The surface that the binder covers is largely helical. It mixes exposed aromatic and aliphatic side chains with charged ones, and it belongs to an ECF sigma factor from an unclassified Caudoviricetes phage. The binder is a nanobody of 122 residues. All structures and binding changes described here come from computation, not from laboratory measurement.

Target sequence, possibly one domain of the protein: MDRGLIKYFWDCGDSQIIEFAMIRARLNRREKEAVSLLLDECYTQEKAAEVMDISVRNVQKIWYSAADKLLSIPWVVAYAKELKNK

Starting nanobody: QVQLQESGGGLVQAGGSLRLSCAASGNIGSDDVMGWYRQAPGKERELVAGIDDLGATIYADSVKGRFTISRDNAKNTVYLQMNSLKPEDTAVYYCAVGSGPRFFYPDRVSYWGQGTQVTVSS

Predicted complex (target, then binder):
Amino acid sequence: MDRGLIKYFWDCGDSQIIEFAMIRARLNRREKEAVSLLLDECYTQEKAAEVMDISVRNVQKIWYSAADKLLSIPWVVAYAKELKNK
Amino acid sequence: QVQLQESGGGLVQAGGSLRLSCAASGNIGSDDVMGWYRQAPGKERELVAGIDDLGATIYADSVKGRFTISRDNAKNTVYLQMNSLKPEDTAVYYCAVGSGPRFFYPDRVSYWGQGTQVTVSS
Repeated sequence: MDRGLIKYFWDCGDSQIIEFAMIRARLNRREKEAVSLLLDECYTQEKAAEVMDISVRNVQKIWYSAADKLLSIPWVVAYAKELKNK
Repeated sequence: QVQLQESGGGLVQAGGSLRLSCAASGNIGSDDVMGWYRQAPGKERELVAGIDDLGATIYADSVKGRFTISRDNAKNTVYLQMNSLKPEDTAVYYCAVGSGPRFFYPDRVSYWGQGTQVTVSS
């Protein structure tokens, strides 16, 4: 599973598509917070950890969980690959 | 080939409720989002709500908390419960089906219904 695909998907720039994907993936509160800080606000993992009041290692684990959930959705993967190949 | 049949539109007073239905004939895929767009006179068609086969939903900000979309997978039918209706909700409501991201782009939506008029009087 290539977690790097998530950046291509997220860069589609359509907040409704991204919100829908997060709902379908059933991201929990921490996962939604982490993806927002890392991808929307473009924080480093260190800055995100400070904001979330958790360790940097825990930010990374939450990020991996969120990315894996999103990439479990076949149309998200297909759309991310389409965007990567443009 | 999918055909969509809307029903449930009409005239209602502000603060009232309506329930729209959209029955789909044909094959609806697991990646297909079903839902509703609306178009008021002089405005562009806008997303109202969508739902997939697992029950994940999306709503326009203007209708959150007032409208509820639901889906009966056995009947391939979606419903839009519209509560606390306002005159601003007056529009033709169109059922729409699109696969994955296509549902969110009106020019890429796979299938449209013929539309049902909703009119909310003050």

Numbering runs sequentially along each chain rather than following an antibody scheme. At the start, the nanobody's CDR2 lies over the target's Glu19, Phe20, Ile23 and Arg24. CDR1 touches Phe20 and Trp75, and CDR3 meets Gln16, Ile17, Phe20, Trp75 and Tyr79. Each round tests a mutation against the working design, the best so far.

## Round 1: F104L

The binder's Phe104, in CDR3, packs against the target's Gln16, Ile17 and Phe20. Does F104L leave predicted binding unchanged?

Result: No, it drops sharply. The variant cannot be placed on the target with confidence. Leucine is still hydrophobic, but its shorter, branched shape may fit this patch less well than a flat ring.

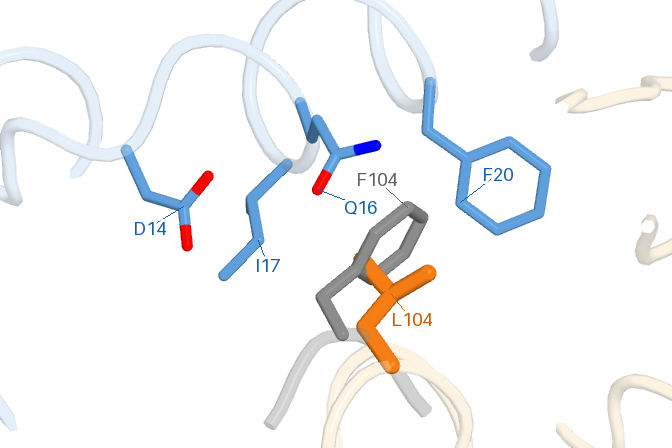
F104L beside Asp14, Gln16, Ile17 and Phe20, with the old side chain gray, the new one orange and target residues blue. Each close-up shows one of several predicted models, with close polar atoms joined by dashes; some don't hold up in repeat predictions, and the text doesn't count them.

## Round 2: L54E

The binder's Leu54, in CDR2, rests on the target's Arg24. Might the L54E variant be expected to bind more poorly?

Result: No; binding should be similar, and the working design stays. Glu54 packs on Arg24 without forming a salt bridge, while the binder's Asp53 loses its own bridge to that arginine. An opposite charge nearby does not guarantee a new ion pair.

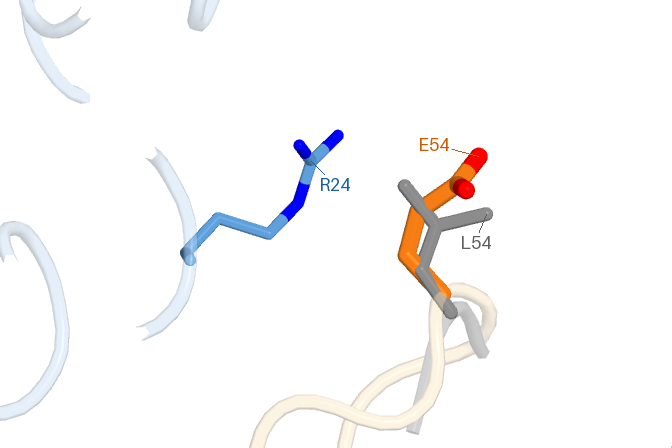
L54E next to the target's Arg24.

## Round 3: D31V

In CDR1, the binder's Asp31 lies against the target's Trp75. Would you predict that D31V makes a better or a worse binder?

Result: A much worse one, by prediction, with no reliable pose. Valine might seem a natural partner for tryptophan, but aspartate's polar group may help shape or position the loop.

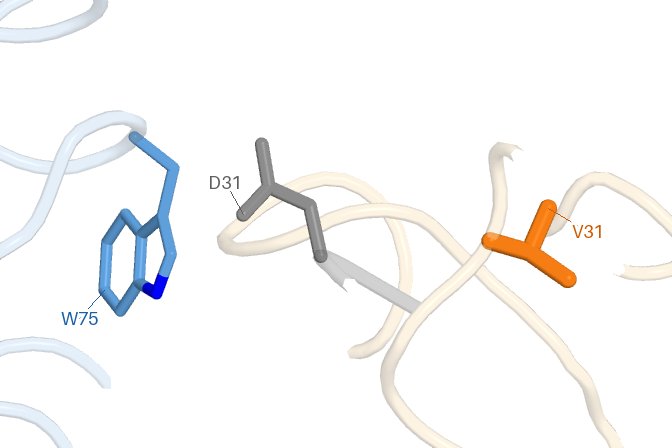
D31V near the target's Trp75, with the variant laid onto the earlier design's pose.

## Round 4: G100K

The binder's Gly100, in CDR3, only grazes the target's Trp75. Does G100K leave modelled binding unchanged?

Result: No, it falls steeply, and no convincing complex emerges. There may be no room for a long, charged side chain, or the loop may need backbone angles that glycine adopts most easily.

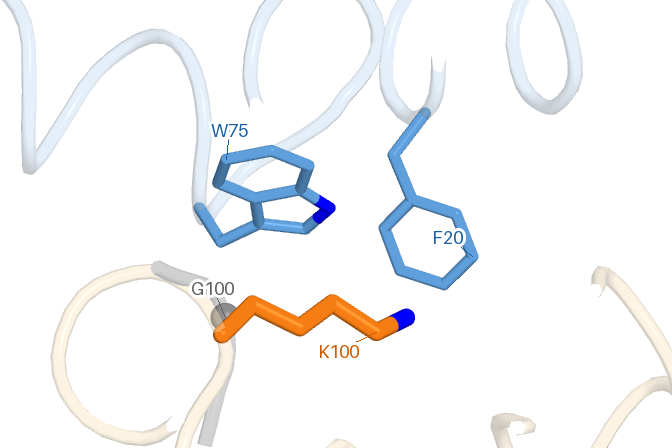
G100K with the target's Phe20 and Trp75.

## Round 5: F104G

F104G removes the binder's ring that covers the target's Gln16, Ile17 and Phe20. Should this variant be expected to bind more poorly?

Result: Yes, far poorer binding is expected, and its position on the target is uncertain. Glycine offers no side chain to cover the patch and probably loosens CDR3 as well.

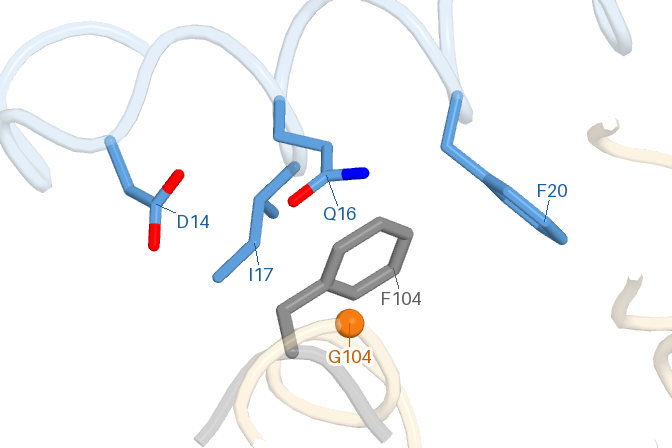
F104G with the target's Asp14, Gln16, Ile17 and Phe20.

## Round 6: I58N

The binder's Ile58, in CDR2, packs against the target's Glu19 and Phe20. Is I58N predicted to give a better or a worse binder?

Result: A far worse binder, with no dependable modelled pose. Asparagine is close to isoleucine in size, but its polar amide is probably a poor cover for the Phe20 ring.

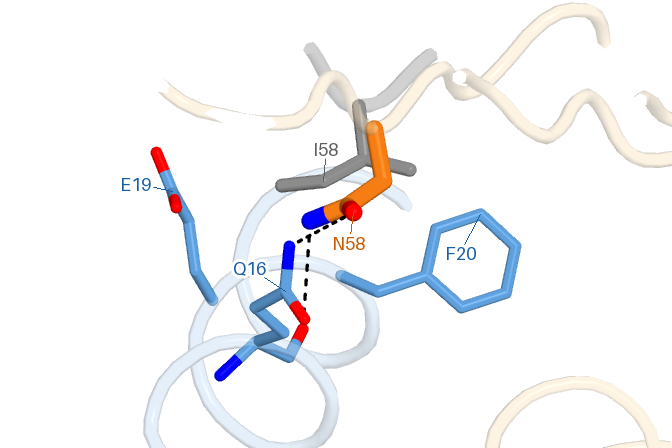
I58N among the target's Gln16, Glu19 and Phe20.

## Round 7: L54F

L54F puts an aromatic ring where the binder's Leu54 meets the target's Arg24. Does it leave predicted binding unchanged?

Result: No, it goes up, and L54F enters the working design. Phe54 packs on Arg24, although the binder's Asp52 no longer packs there and Asp53 loses its salt bridge. A ring can lie against arginine's flat, positive tip, and such a cation–π interaction may outweigh those losses.

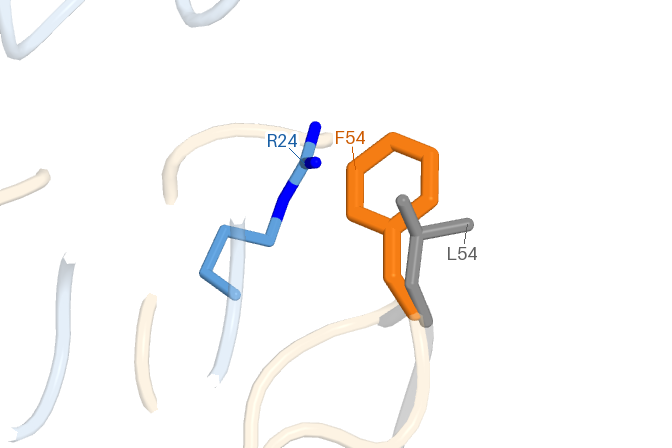
L54F beside the target's Arg24.

## Round 8: V33I

The binder's Val33, in CDR1, touches the target's Phe20. Might the V33I variant be expected to bind more poorly?

Result: No; it should bind better, so V33I joins L54F in the working design. Ile33 has the same partner. It keeps valine's branching and adds a carbon, which plausibly fills the space beside Phe20 more snugly.

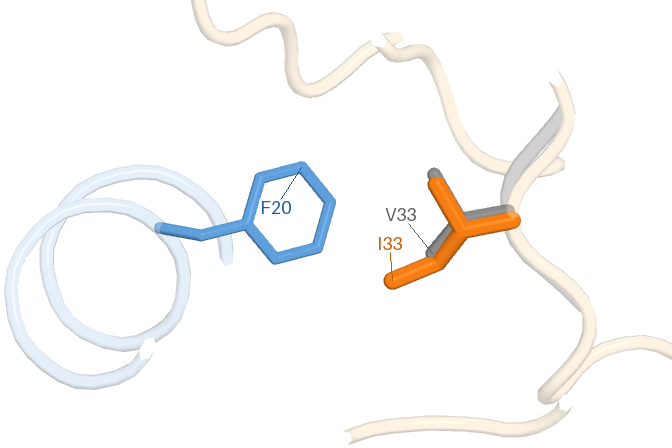
V33I against the target's Phe20.

## Round 9: F104M

F104M places a flexible, sulfur-containing chain where the binder's Phe104 contacts the target's Gln16, Ile17 and Phe20. Would you expect a better or a worse binder?

Result: Neither; predicted binding stays comparable, and Phe104 is kept. Met104 reaches Gln16 and Ile17 but not Phe20. The binder's Asp31 gains contact with the target's Pro74 and a hydrogen bond to the Trp75 backbone, and the Phe54 backbone bonds to the target's Arg26. Meanwhile, the binder's Ile58 and framework Lys64 lose the target's Glu19. Methionine's length and flexibility may permit an adjustment that leucine and glycine cannot support.

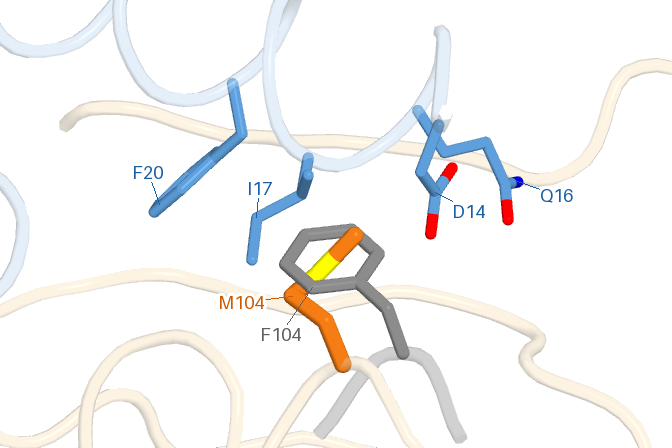
F104M with the target's Asp14, Gln16, Ile17 and Phe20.

## Round 10: D52V

The binder's Asp52, in CDR2, packs on the target's Phe20 and forms a salt bridge with Arg24. Does D52V leave computed binding unchanged?

Result: No, it goes down a long way. Val52 still touches Phe20, but the bridge is gone, and the binder's Ala56 loses Phe20, Ile23 and Arg24. New contacts, from the binder's Asp31 and Ser99 to the target's Trp75 and from Phe54 to Arg26, do not compensate. The bridge probably helps seat CDR2.

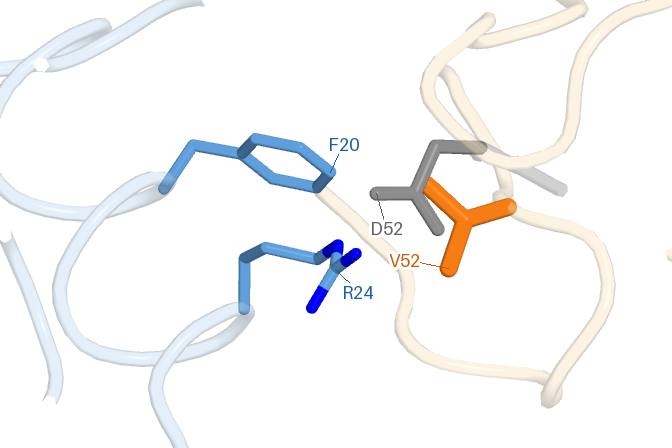
D52V with the target's Phe20 and Arg24.

## Round 11: G100R

G100R introduces arginine where the binder's Gly100 brushes the target's Trp75. Might this variant be expected to bind more poorly?

Result: Yes, much poorer binding is expected, with no trustworthy pose. Arginine can stack on tryptophan, yet it fares as lysine does. Crowding, positive charge or lost backbone freedom could explain both.

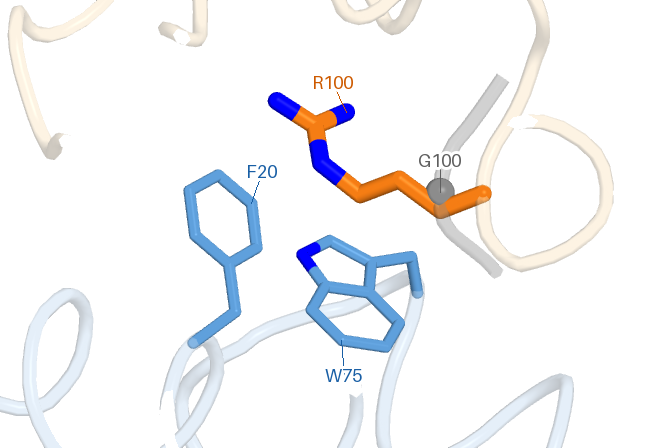
G100R near the target's Phe20 and Trp75.

## Round 12: F54R

The binder's Phe54 lies against the target's Arg24. Do you predict that F54R gives a better or a worse binder?

Result: Neither; the prediction is comparable, and Phe54 stays. Arg54 packs on Arg24 despite the like charges. Arginines can stack face to face, so a broad, flat group may matter more here than charge. That would fit leucine and glutamate both falling short of phenylalanine.

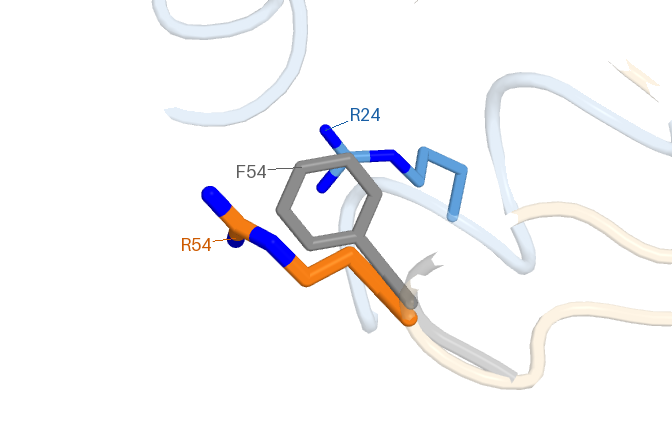
F54R alongside the target's Arg24.

## Round 13: A56W

The binder's Ala56, in CDR2, sits against the target's Phe20, Ile23 and Arg24. Does A56W leave predicted binding unchanged?

Result: No, it falls markedly. Trp56 keeps those partners and adds Arg26, while the binder's Asp31 and Tyr105 gain hydrogen bonds to the target's Trp75 backbone and Asp14, respectively. However, the binder's Ile58 and Lys64 lose Glu19, and Phe104 loses Gln16. The large ring probably disturbs a close fit.

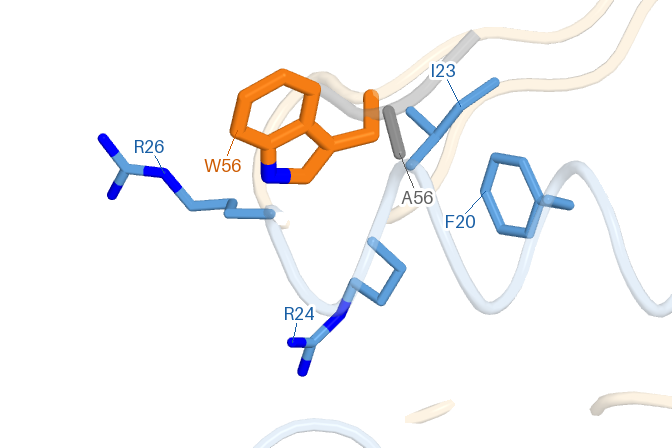
A56W with the target's Phe20, Ile23, Arg24 and Arg26.

## Round 14: D31G

D31G removes the binder's side chain that rests on the target's Trp75. Should the variant be expected to bind more poorly?

Result: Yes, poorer binding is expected. Gly31 makes no lasting contact with the target. Together with the valine variant, this suggests that aspartate contributes through its shape or polarity, though the contacts do not settle which.

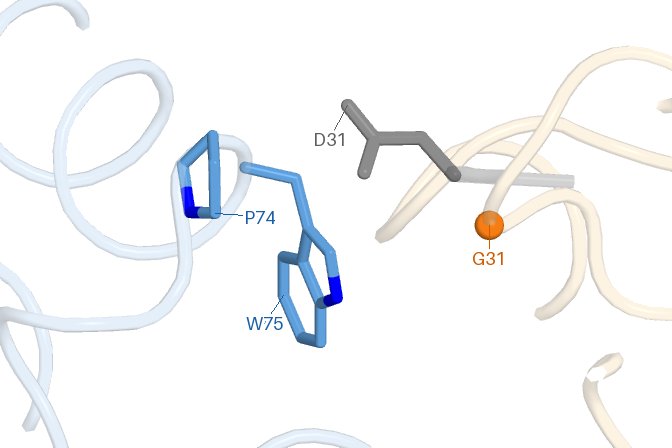
D31G near the target's Pro74 and Trp75.

## Round 15: P101F

The binder's Pro101, in CDR3, packs against the target's Trp75 and Tyr79. Is P101F predicted to make a better or a worse binder?

Result: A better binder, by prediction, and P101F is carried forward with V33I and L54F. Phe101 keeps both partners and reaches the target's Glu82, while the binder's Tyr105 now packs on Tyr79. The larger ring probably covers this aromatic surface more fully than proline can.

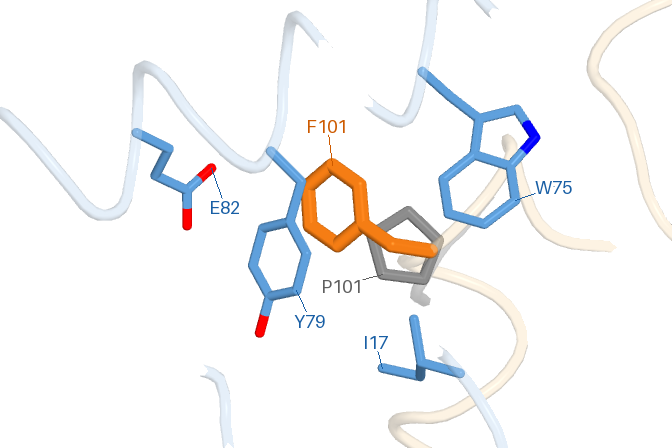
P101F with the target's Ile17, Trp75, Tyr79 and Glu82.

## Round 16: A56W

With Phe101 in place, the binder's Ala56 still contacts the target's Phe20, Ile23 and Arg24. Does A56W leave modelled binding unchanged in this setting?

Result: No, it again drops sharply. Trp56 adds Arg26 to those contacts, but the binder's Phe101 loses the target's Glu82. The losses differ from round 13, yet both suggest that bulk here shifts the rest of the interface.

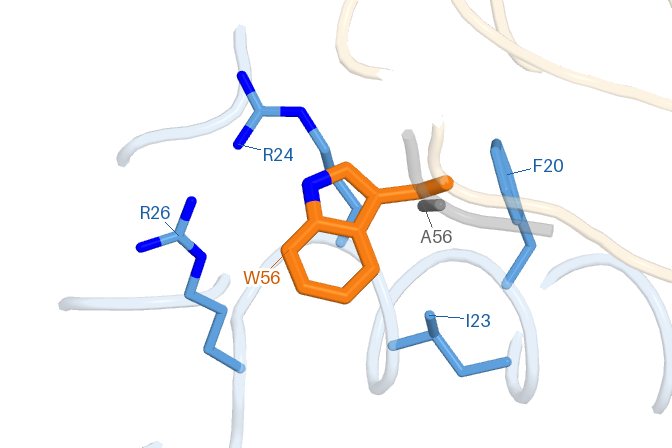
A56W among the target's Phe20, Ile23, Arg24 and Arg26.

## Round 17: I58L

I58L moves the branch point of the binder's side chain that rests on the target's Glu19 and Phe20. Might this variant be expected to bind more poorly?

Result: No; binding should be similar, and Ile58 is retained. Leu58 keeps both partners and also touches Gln16. Set beside asparagine, this suggests that hydrophobic character matters more here than exact shape.

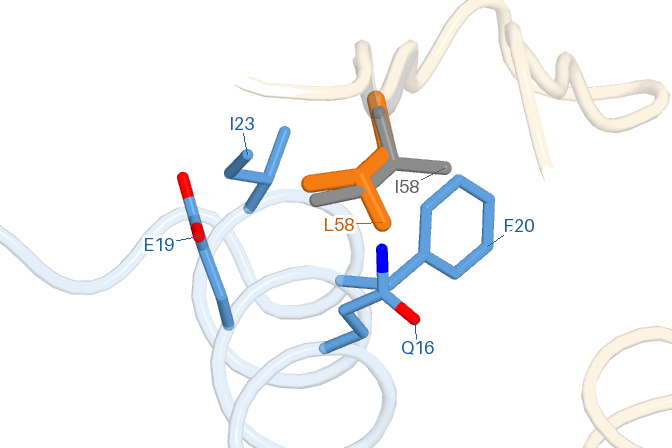
I58L with the target's Gln16, Glu19, Phe20 and Ile23.

## What this target wants

The best design carries V33I, L54F and P101F. It has a confidently modelled interface and is predicted to bind far better than the starting nanobody.

Final sequence: QVQLQESGGGLVQAGGSLRLSCAASGNIGSDDIMGWYRQAPGKERELVAGIDDFGATIYADSVKGRFTISRDNAKNTVYLQMNSLKPEDTAVYYCAVGSGFRFFYPDRVSYWGQGTQVTVSS

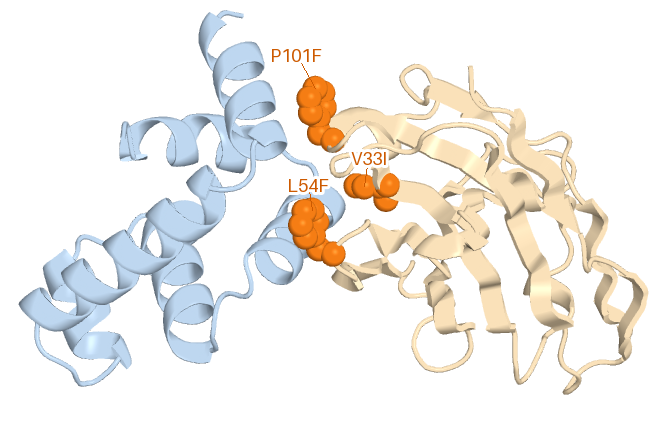
The final complex, with the target pale blue, the binder pale orange and the side chains that differ from the start as orange spheres.

The predictions favor close hydrophobic packing around the target's Phe20. On the binder, that means isoleucine at 33, isoleucine or leucine at 58, a small residue such as alanine at 56, and phenylalanine at 104, where methionine is also tolerated.

At the target's Arg24, they favor the binder's Asp52 as a salt-bridge partner and a flat side chain at 54, either phenylalanine or a comparable arginine. In the final model, the Phe54 backbone also hydrogen-bonds to the target's Arg26.

The target's Trp75 and Tyr79 suit an aromatic ring at binder position 101, with Tyr105 packing on Ile17 and Tyr79 and hydrogen-bonding to the latter. The binder's Lys64 and Arg108 form salt bridges with the target's Glu19 and Glu82, respectively, though neither position is tested by mutation.

The predictions also favor keeping the binder's Asp31 and Gly100, even though neither is a main contact in the final model. They argue against valine or glycine at 31, valine at 52, tryptophan at 56, asparagine at 58, long positive side chains at 100, and leucine or glycine at 104. Added size appears to help only where the surface has room for it.